Client: What is the target, and where does the binder sit?

Consultant: It is a thioredoxin protein from Alphaproteobacteria, possibly a single domain. The binder, an antibody Fv, covers a charged helix-and-loop surface and a hydrophobic patch near the C-terminus. Every structure and binding verdict here is computed, not measured.

Client: The target sequence is: MLKKLDQIEEARKLGDPVALERELAANPDNHEARLKLAKILNVEGRRDEAAEHLLQIMRKDRAFDDDGARRQLLQFFEVWGFKDPATVAARRKLSAMLFS

The starting design is: VH: QVQLVQSGAEVKKPGSSVKVSCKASGGKLKKQLFSWVRQAPGQGLEYLGYIVTEDGDTNYNEKFKGRVTITADKSTSTAYMELSSLRSEDTAVYYCARNAYLYKKGSPTELVWGQGTMVTVSS VL: DVVMTQSPLSLPVTLGQPASISCRSSQSLVESNGETYLNWFQQRPGQSPRRLIYKGSTRQSGVPDRFSGSGSGTDFTLKISRVEAEDVGVYYCMQVVDEQMTFGQGTKLEIK

The predicted pose of the binder on its target:
């Protein structure tokens, strides 16, 4: 519960998701914008989309923000729970990526 | 040149636990992924799980969930695998393997293996 | 569960001749991003395993180019173009598409 409230409060500071989507259309490698968008999508309940954006950062630059995309994904898992379908699906993709 | 050195062979009774260590030395050792694999005599390879040393994130083969615990000590670059409620079927050589999971695009870090640790479970 | 089936389980080969090892999975190993999550390992007698191939066809650094991986979906092949004495050992495929990370049964390659 406290971790969910922290995520909601953080997302309020991140701005307009439509503007972030436009930034990403112009520059798909803007990892900072993609990370912000993932946090907003998570609060909106769009869990699979949020996870996929973080996985996309890791495909291109695992070192971004000191492993920040993976760390953020793990924080989502803590709130979603280990049995949630989005957690299960994203964990599979994360594990596969770590071994390749 | 990263090298992995595992703890020595162990003989255990059924129902007990074993904890095998795997120490990484040489090269850059931060933010590593350690994996554990076992091989029963005359049999194939079987995956147990992994740990990411930086934050302790683990993932286990469901077959062993509840009996296997993988931990790490980042300060000594050592991973541990503990298997509880041992049975004769757990007799195997246990291997650790390691790679640096944090890399940019291009070739992934080479997967380095320990020498193996024989664990024998018998009465 | 993803089941991995190798064939043959025993492969006697004449020195200098090609060898081919097959691996079948019960489910596709190709993810939505187009990547293939299949590894090949070699274990020489008395030694730890080593990875030869990852992502279905990419050779690990230091692996001779006589080793190649191919295939897609559920059917995969490891080929050795010219078998050398040092290639004796057991070869395993491994799926990494889910958390169980299942190995095949192994193929024992021997010089006849």
């Amino acid at each position: 519960m406290l971790k969910k409230l922290d995520q909601i409060e953080e997302a309020r500071k991140l701005g307009d998701p439509v503007a972030l989507e436009r930034e990403l259309a112009a520059n798909p490698d803007n990892h900072e914008a993609r990370l912000k968008l993932a946090k907003i999508l998570n609060v909106e309940g769009r869990r699979d989309e949020a996870a996929e954006h973080l996985l996309q950062i890791m495909r291109k630059d695992r070192a971004f923000d000191d492993d920040g995309a993976r760390r953020q994904l793990l924080q989502f898992f803590e709130v979603w729970g280990f049995k949630d379908p989005a957690t299960v699906a994203a964990r599979r993709k994360l594990s596969a990526m770590l071994f390749s | 040149q990263v090298q992995l050195v595992q703890s020595g062979a162990e003989v255990k009774k059924p129902g007990s636990s074993v904890k095998v260590s795997c120490k990484a030395s040489g090269g850059k050792l931060k933010k590593q992924l350690f994996s554990w694999v076992r091989q029963a005599p005359g049999q194939g390879l079987e995956y147990l799980g992994y740990i990411v040393t930086e934050d302790g994130d683990t993932n286990y083969n469901e077959k062993f969930k509840g009996r296997v615990t993988i931990t790490a000590d980042k300060s000594t670059s050592t991973a541990y695998m503990e298997l509880s409620s041992l049975r004769s079927e757990d007799t195997a050589v246990y291997y650790c393997a390691r790679n640096a999971y944090l890399y940019k695009k291009g070739s992934p870090t080479e997967l380095v293996w320990g020498q193996g640790t024989m664990v024998t479970v018998s009465s | 569960d993803v089941v991995m089936t190798q064939s043959p389980l025993s492969l006697p080969v004449t020195l200098g001749q090609p060898a081919s090892i097959s691996c079948r999975s019960s489910q596709s190993l190709v993810e939505s991003n187009g990547e293939t999550y299949l590894n090949w390992f070699q274990q020489r007698p008395g030694q730890s395993p080593r990875r030869l191939i990852y992502k279905g066809s990419t050779r690990q650094s230091g692996v001779p180019d006589r080793f190649s991986g191919s295939g897609s979906g559920t059917d995969f092949t490891l080929k050795i173009s010219r078998v050398e004495a040092e290639d004796v050992g057991v070869y395993y495929c491994m799926q990494v598409v889910d958390e169980q990370m299942t190995f095949g049964q192994g193929t024992k390659l021997e010089i006849k």

What holds them together?

Consultant: I number each chain sequentially and mark binder residues VH or VL; unmarked residues are the target's. Both chains surround Phe99. VH Tyr101 reaches Arg62, Asp67, Arg70 and Leu98, while VH Asp55 and VH Asp57 pair with Arg70 and Arg91, respectively.

Client: How do you classify the candidate with VH K31H, E54I and L102P plus VL V30L?

Consultant: As strongly affinity-reducing, by prediction. Originally VH Lys31 pairs with Asp66 and VH Leu102 rests against Arg62 and Asp67; the other two positions make no lasting contact. The variant cannot be placed reliably, so contacts cannot explain the loss.

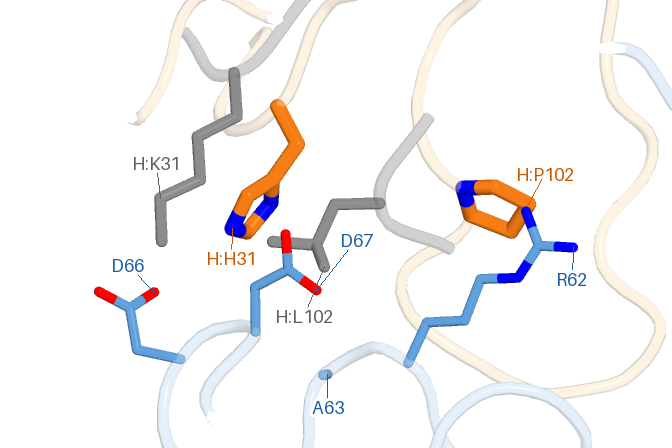
VH L102P and K31H, old side chains gray and new ones orange, with target Arg62, Ala63, Asp66 and Asp67 in blue. Throughout, dashed lines are the polar contacts of just the one model drawn; the text follows the consensus of the predictions, so the two can differ.

Client: Is VH S35I, Y50L and Y103Q with VL V96I an improvement?

Consultant: No, it is predicted to be a large step backward. Both isoleucines touch Phe99, but VH position 50 loses Ser95, Leu98 and Phe99, and VH position 103 loses Arg62 and Ser100. The smaller replacements may lack tyrosine's reach.

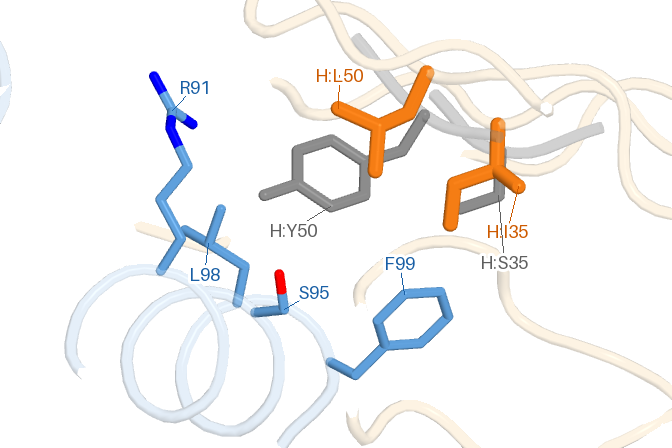
VH Y50L and S35I with target Ser95, Leu98 and Phe99.

Client: Does VH Y50E with VL K55R bind more tightly or more loosely?

Consultant: Much more loosely, in the model. VH Glu50 only grazes the patch the tyrosine covers, and VL Arg55 slips away from Ser100. A charge probably suits Leu98 and Phe99 poorly, though neither substitution is isolated.

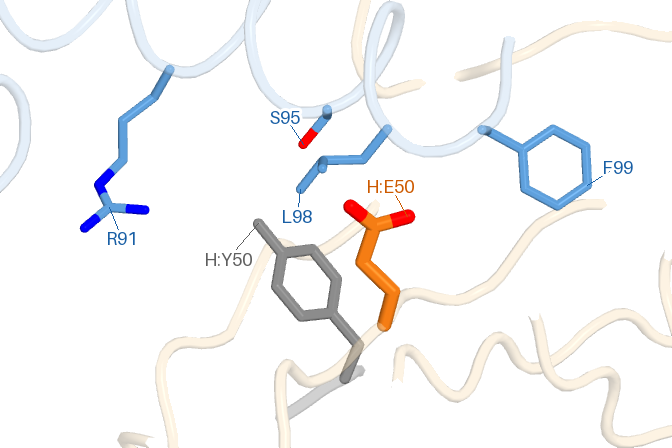
VH Y50E with target Ser95, Leu98 and Phe99.

Client: Do VL V96T and M101F reduce binding?

Consultant: No, they increase predicted binding, and this becomes the running best. Both CDR-L3 positions keep their partners: VL Thr96 meets Phe99, and VL Phe101 meets Ser95 and Phe99. Nearby, VH Asn99 gains a hydrogen bond to the Leu98 backbone and VH Leu111 reaches Phe99, while some other contacts lapse. The aromatic ring may fit Phe99 better, but credit belongs to the pair.

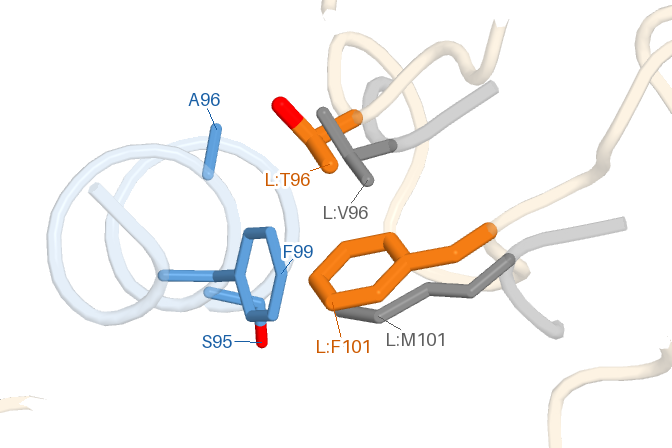
VL M101F and V96T with target Ser95, Ala96 and Phe99.

Client: Should VL N33D with F101H bind worse than that running best?

Consultant: No, the prediction is about the same, so neither is kept. VL Asp33 adds a salt bridge to Arg59, while VL His101 holds Phe99 but loses Ser95. The effects may cancel, or both may be small.

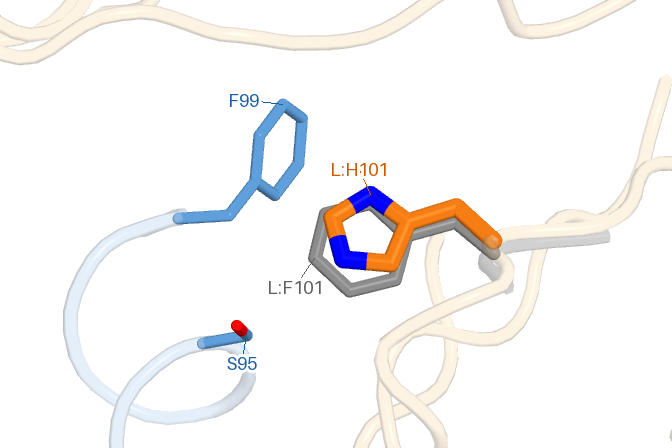
VL F101H with target Ser95 and Phe99.

Client: How would you class VH Y101H, L102P and Y103L with VL N33D?

Consultant: As sharply lowering predicted affinity. VH His101 keeps Arg62 but drops the tyrosine's contacts with Asp67, Arg70 and Leu98. VH Pro102 loses most of the leucine's packing, and VH Leu103 shifts to Ala63 and Asp67. Disrupting CDR-H3 apparently outweighs the salt bridge from VL Asp33 to Arg59.

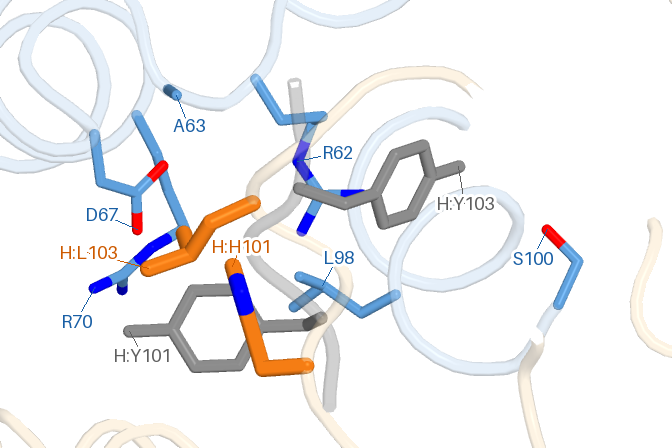
VH Y101H and Y103L with target Arg62, Ala63, Asp67 and Arg70.

Client: Does VH Y103L with L111M improve on the running best?

Consultant: No, it is a computed step backward. VH Met111 still touches Phe99, but VH Leu103 gives up the tyrosine's hydrogen bond and packing with Arg62. Either that loss or methionine's different shape could be responsible.

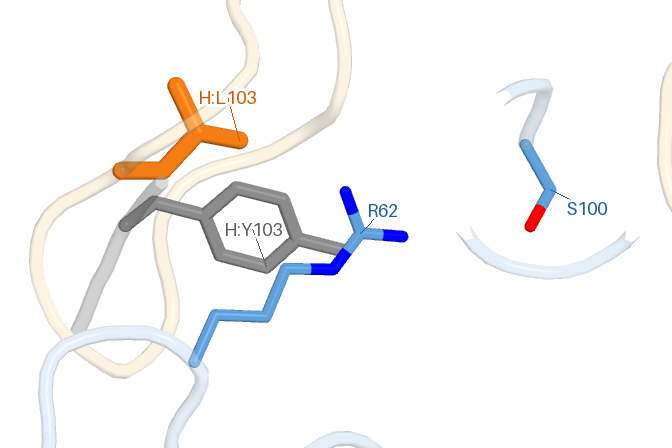
VH Y103L with target Arg62 and Ser100.

Client: Is binding tighter or looser with VH D55T and L111T?

Consultant: Far looser, by prediction. Threonine lacks the charge VH Asp55 offers Arg70, and some of the hydrophobic bulk VH Leu111 offers Phe99. No trustworthy pose emerges, so these remain possible reasons only.

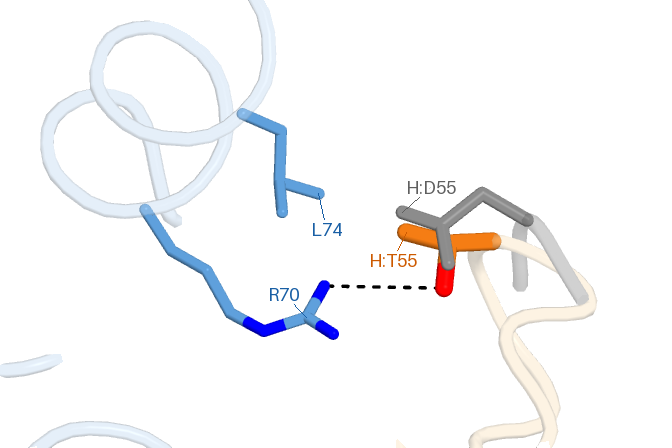
VH D55T with target Arg70 and Leu74.

Client: Does VH Y103R with VL N33H weaken binding?

Consultant: No, modelled binding holds, and the running best stays. VH Arg103 trades the tyrosine's hold on Arg62 for a hydrogen bond to the Ser100 backbone, while placing positive charge near Arg62. VL His33 adds hydrogen bonds to Glu52 and Arg59, perhaps offsetting any repulsion.

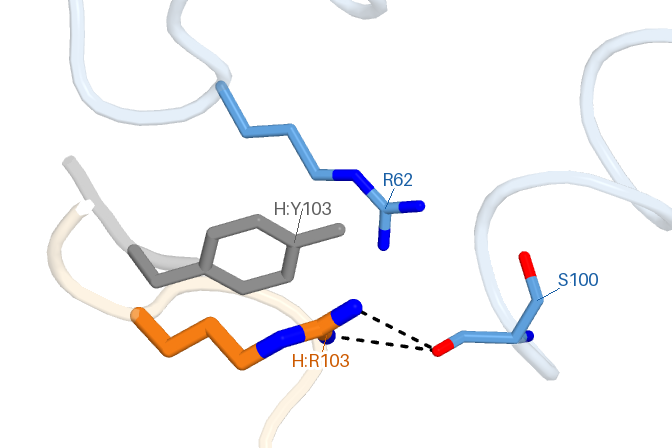
VH Y103R with target Arg62 and Ser100.

Client: Should we expect worse binding from VH D55N with L102D?

Consultant: Yes, it is predicted to be far worse. Asparagine removes the charge facing Arg70, and aspartate puts an acid where VH Leu102 lies against Asp67. Lost attraction and new repulsion are plausible, but the pose is too uncertain to show either.

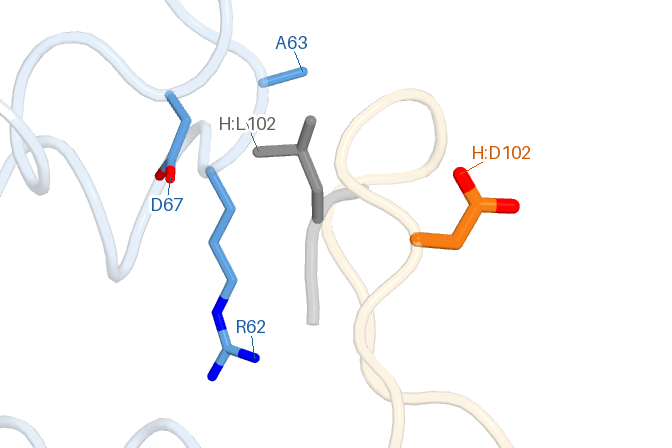
VH L102D with target Arg62, Ala63 and Asp67.

Client: Is VH Y101P with K105E affinity-enhancing, affinity-reducing or neutral?

Consultant: Strongly affinity-reducing, in the model. VH Pro101 retains none of the tyrosine's contacts, and packing around Phe99 and Ser100 thins. VH position 105 only brushes the target either way. Proline, lacking both an aromatic ring and a backbone hydrogen donor, seems the likelier cause.

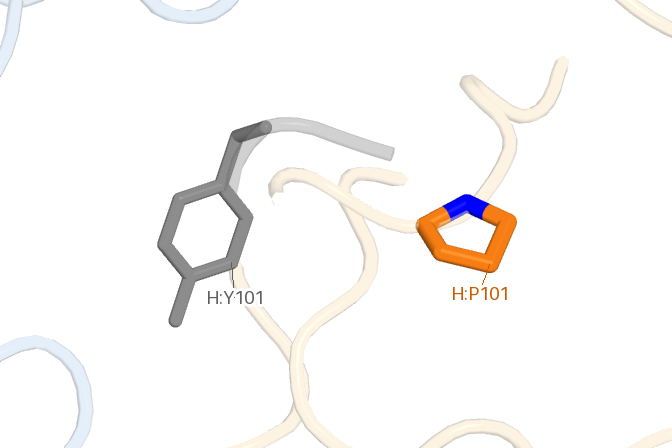
VH Y101P, with the old binder laid onto the new pose and no target residue close enough to draw.

Client: Is VH N99Y with VL D98W an improvement?

Consultant: No, predicted binding slips. VH Tyr99 touches Phe99 instead of hydrogen-bonding to the Leu98 backbone, and VL Trp98 lies against Arg92 where aspartate forms a salt bridge. Bulk seems a poor exchange for these polar links.

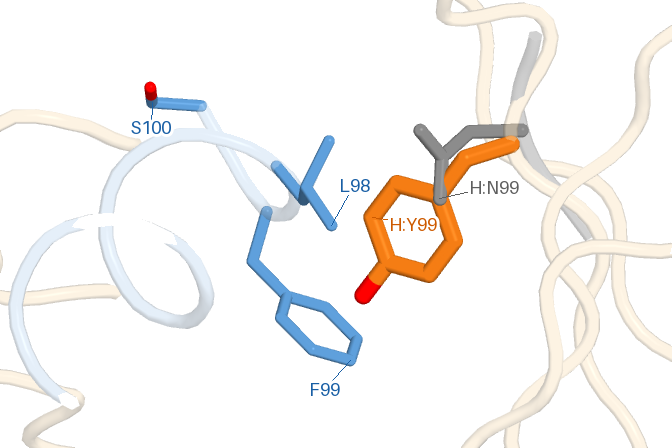
VH N99Y with target Leu98, Phe99 and Ser100.

Client: Does VH T109Y with VL N33D tighten or loosen binding?

Consultant: Neither; it is expected to bind about as well, and is not carried forward. VH Tyr109 stays against Ser100 but loses threonine's hydrogen bond to that backbone. VL Asp33 again pairs with Arg59, without evident net benefit.

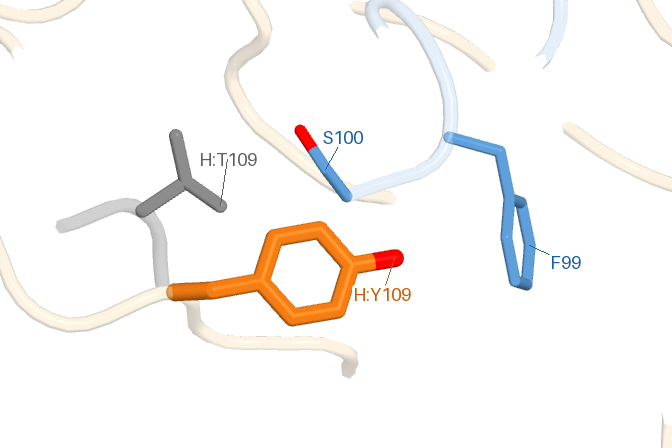
VH T109Y with target Phe99 and Ser100.

Client: Do VL V97H and E99N reduce binding?

Consultant: No, computed binding increases, and both join the running best. Where valine hardly reaches Arg92, VL His97 hydrogen-bonds to it through backbone and side chain. VL Asn99 lies against Arg92 as the glutamate does. The new bonds may explain the gain, though the substitutions are not separated.

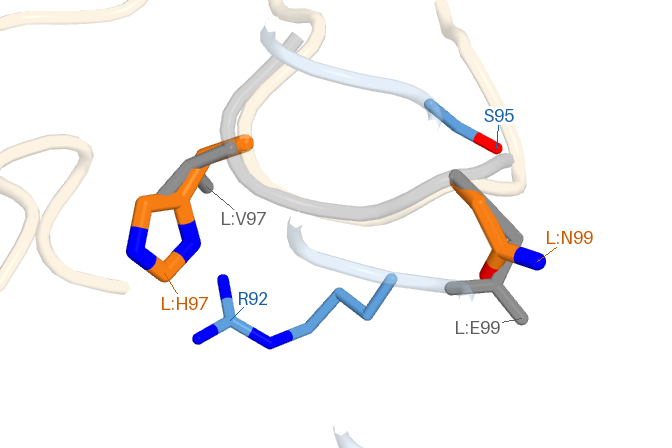
VL E99N and V97H with target Arg92 and Ser95.

Client: Should VH D55E with P108A bind worse than this running best?

Consultant: Yes, worse by prediction. VH Glu55 keeps the Arg70 salt bridge and adds Leu74, while VH position 108 makes no stable contact either way. Elsewhere, VH Tyr50 loses Leu98, and VH Lys31 pairs with Asp67 but nears the like-charged Arg70. A longer acid or a looser loop might shift the fit; the contacts do not settle it.

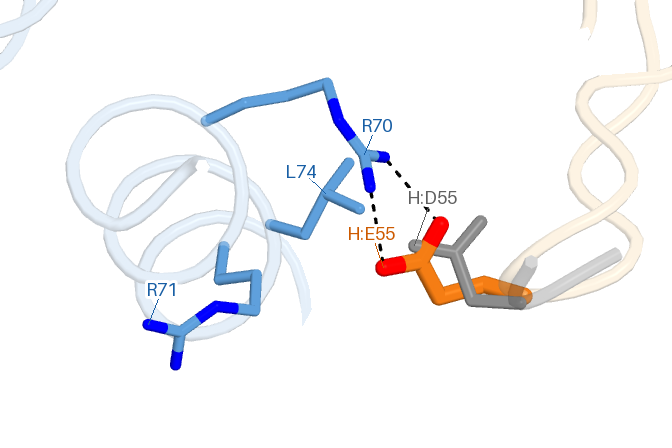
VH D55E with target Arg70, Arg71 and Leu74.

Client: How do you classify VH K31H, E54R and Y103L with VL H97F?

Consultant: As affinity-enhancing in the prediction, making this candidate the running best. VH His31 releases Asp66, but VH Arg54, at a previously idle position, takes over that salt bridge and hydrogen-bonds to the Asp66 backbone, despite nearby Arg70 and Arg71. VL Phe97 keeps the backbone bond to Arg92 and swaps the side-chain bond for packing. VH Leu103 loses Arg62, which the other changes may offset.

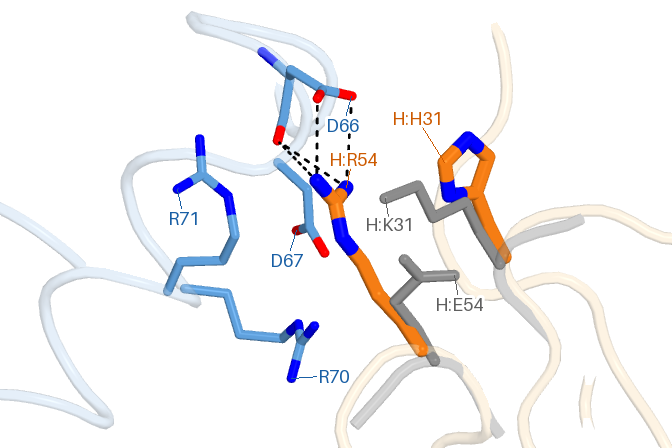
VH E54R and K31H with target Asp66, Asp67, Arg70 and Arg71.

Client: Which design is best overall?

Consultant: That one, predicted to bind far better than the start. It carries VH K31H, E54R and Y103L with VL V96T, V97F, E99N and M101F.

Its sequence is: VH: QVQLVQSGAEVKKPGSSVKVSCKASGGKLKHQLFSWVRQAPGQGLEYLGYIVTRDGDTNYNEKFKGRVTITADKSTSTAYMELSSLRSEDTAVYYCARNAYLLKKGSPTELVWGQGTMVTVSS VL: DVVMTQSPLSLPVTLGQPASISCRSSQSLVESNGETYLNWFQQRPGQSPRRLIYKGSTRQSGVPDRFSGSGSGTDFTLKISRVEAEDVGVYYCMQTFDNQFTFGQGTKLEIK

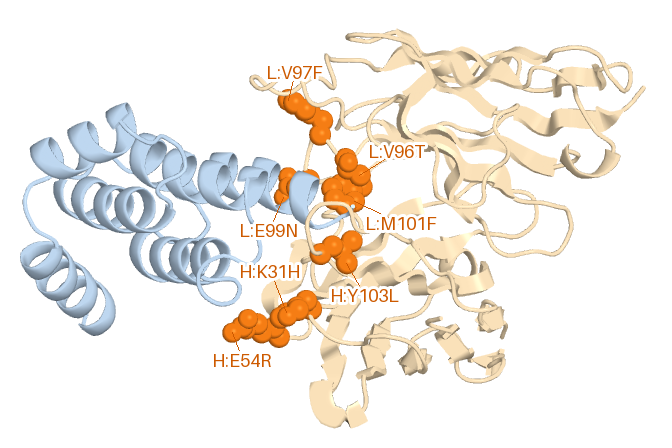
The final complex, target pale blue and binder pale orange, with side chains that differ from the start as orange spheres.

Client: What does this target want from a binder?

Consultant: The predictions favor a largely hydrophobic cradle for Leu98 and Phe99, with aromatic VH Tyr50 and VL Phe101 supported by VH Leu111 and VL Thr96, and polar VH Asn99 bonding to the backbone. On the charged surface they favor VH Tyr101 and VH Leu102, aspartates at VH 55 and 57 facing Arg70 and Arg91, and a basic partner for Asp66. Arg92 appears to suit a ring at VL 97, while VH 103 can vary in some combinations.

They disfavor proline at VH 101 or 102, replacing VH Tyr50 or VH Asp55, and trading polar links for bulk. Because every candidate combines substitutions, each single-position preference remains an inference.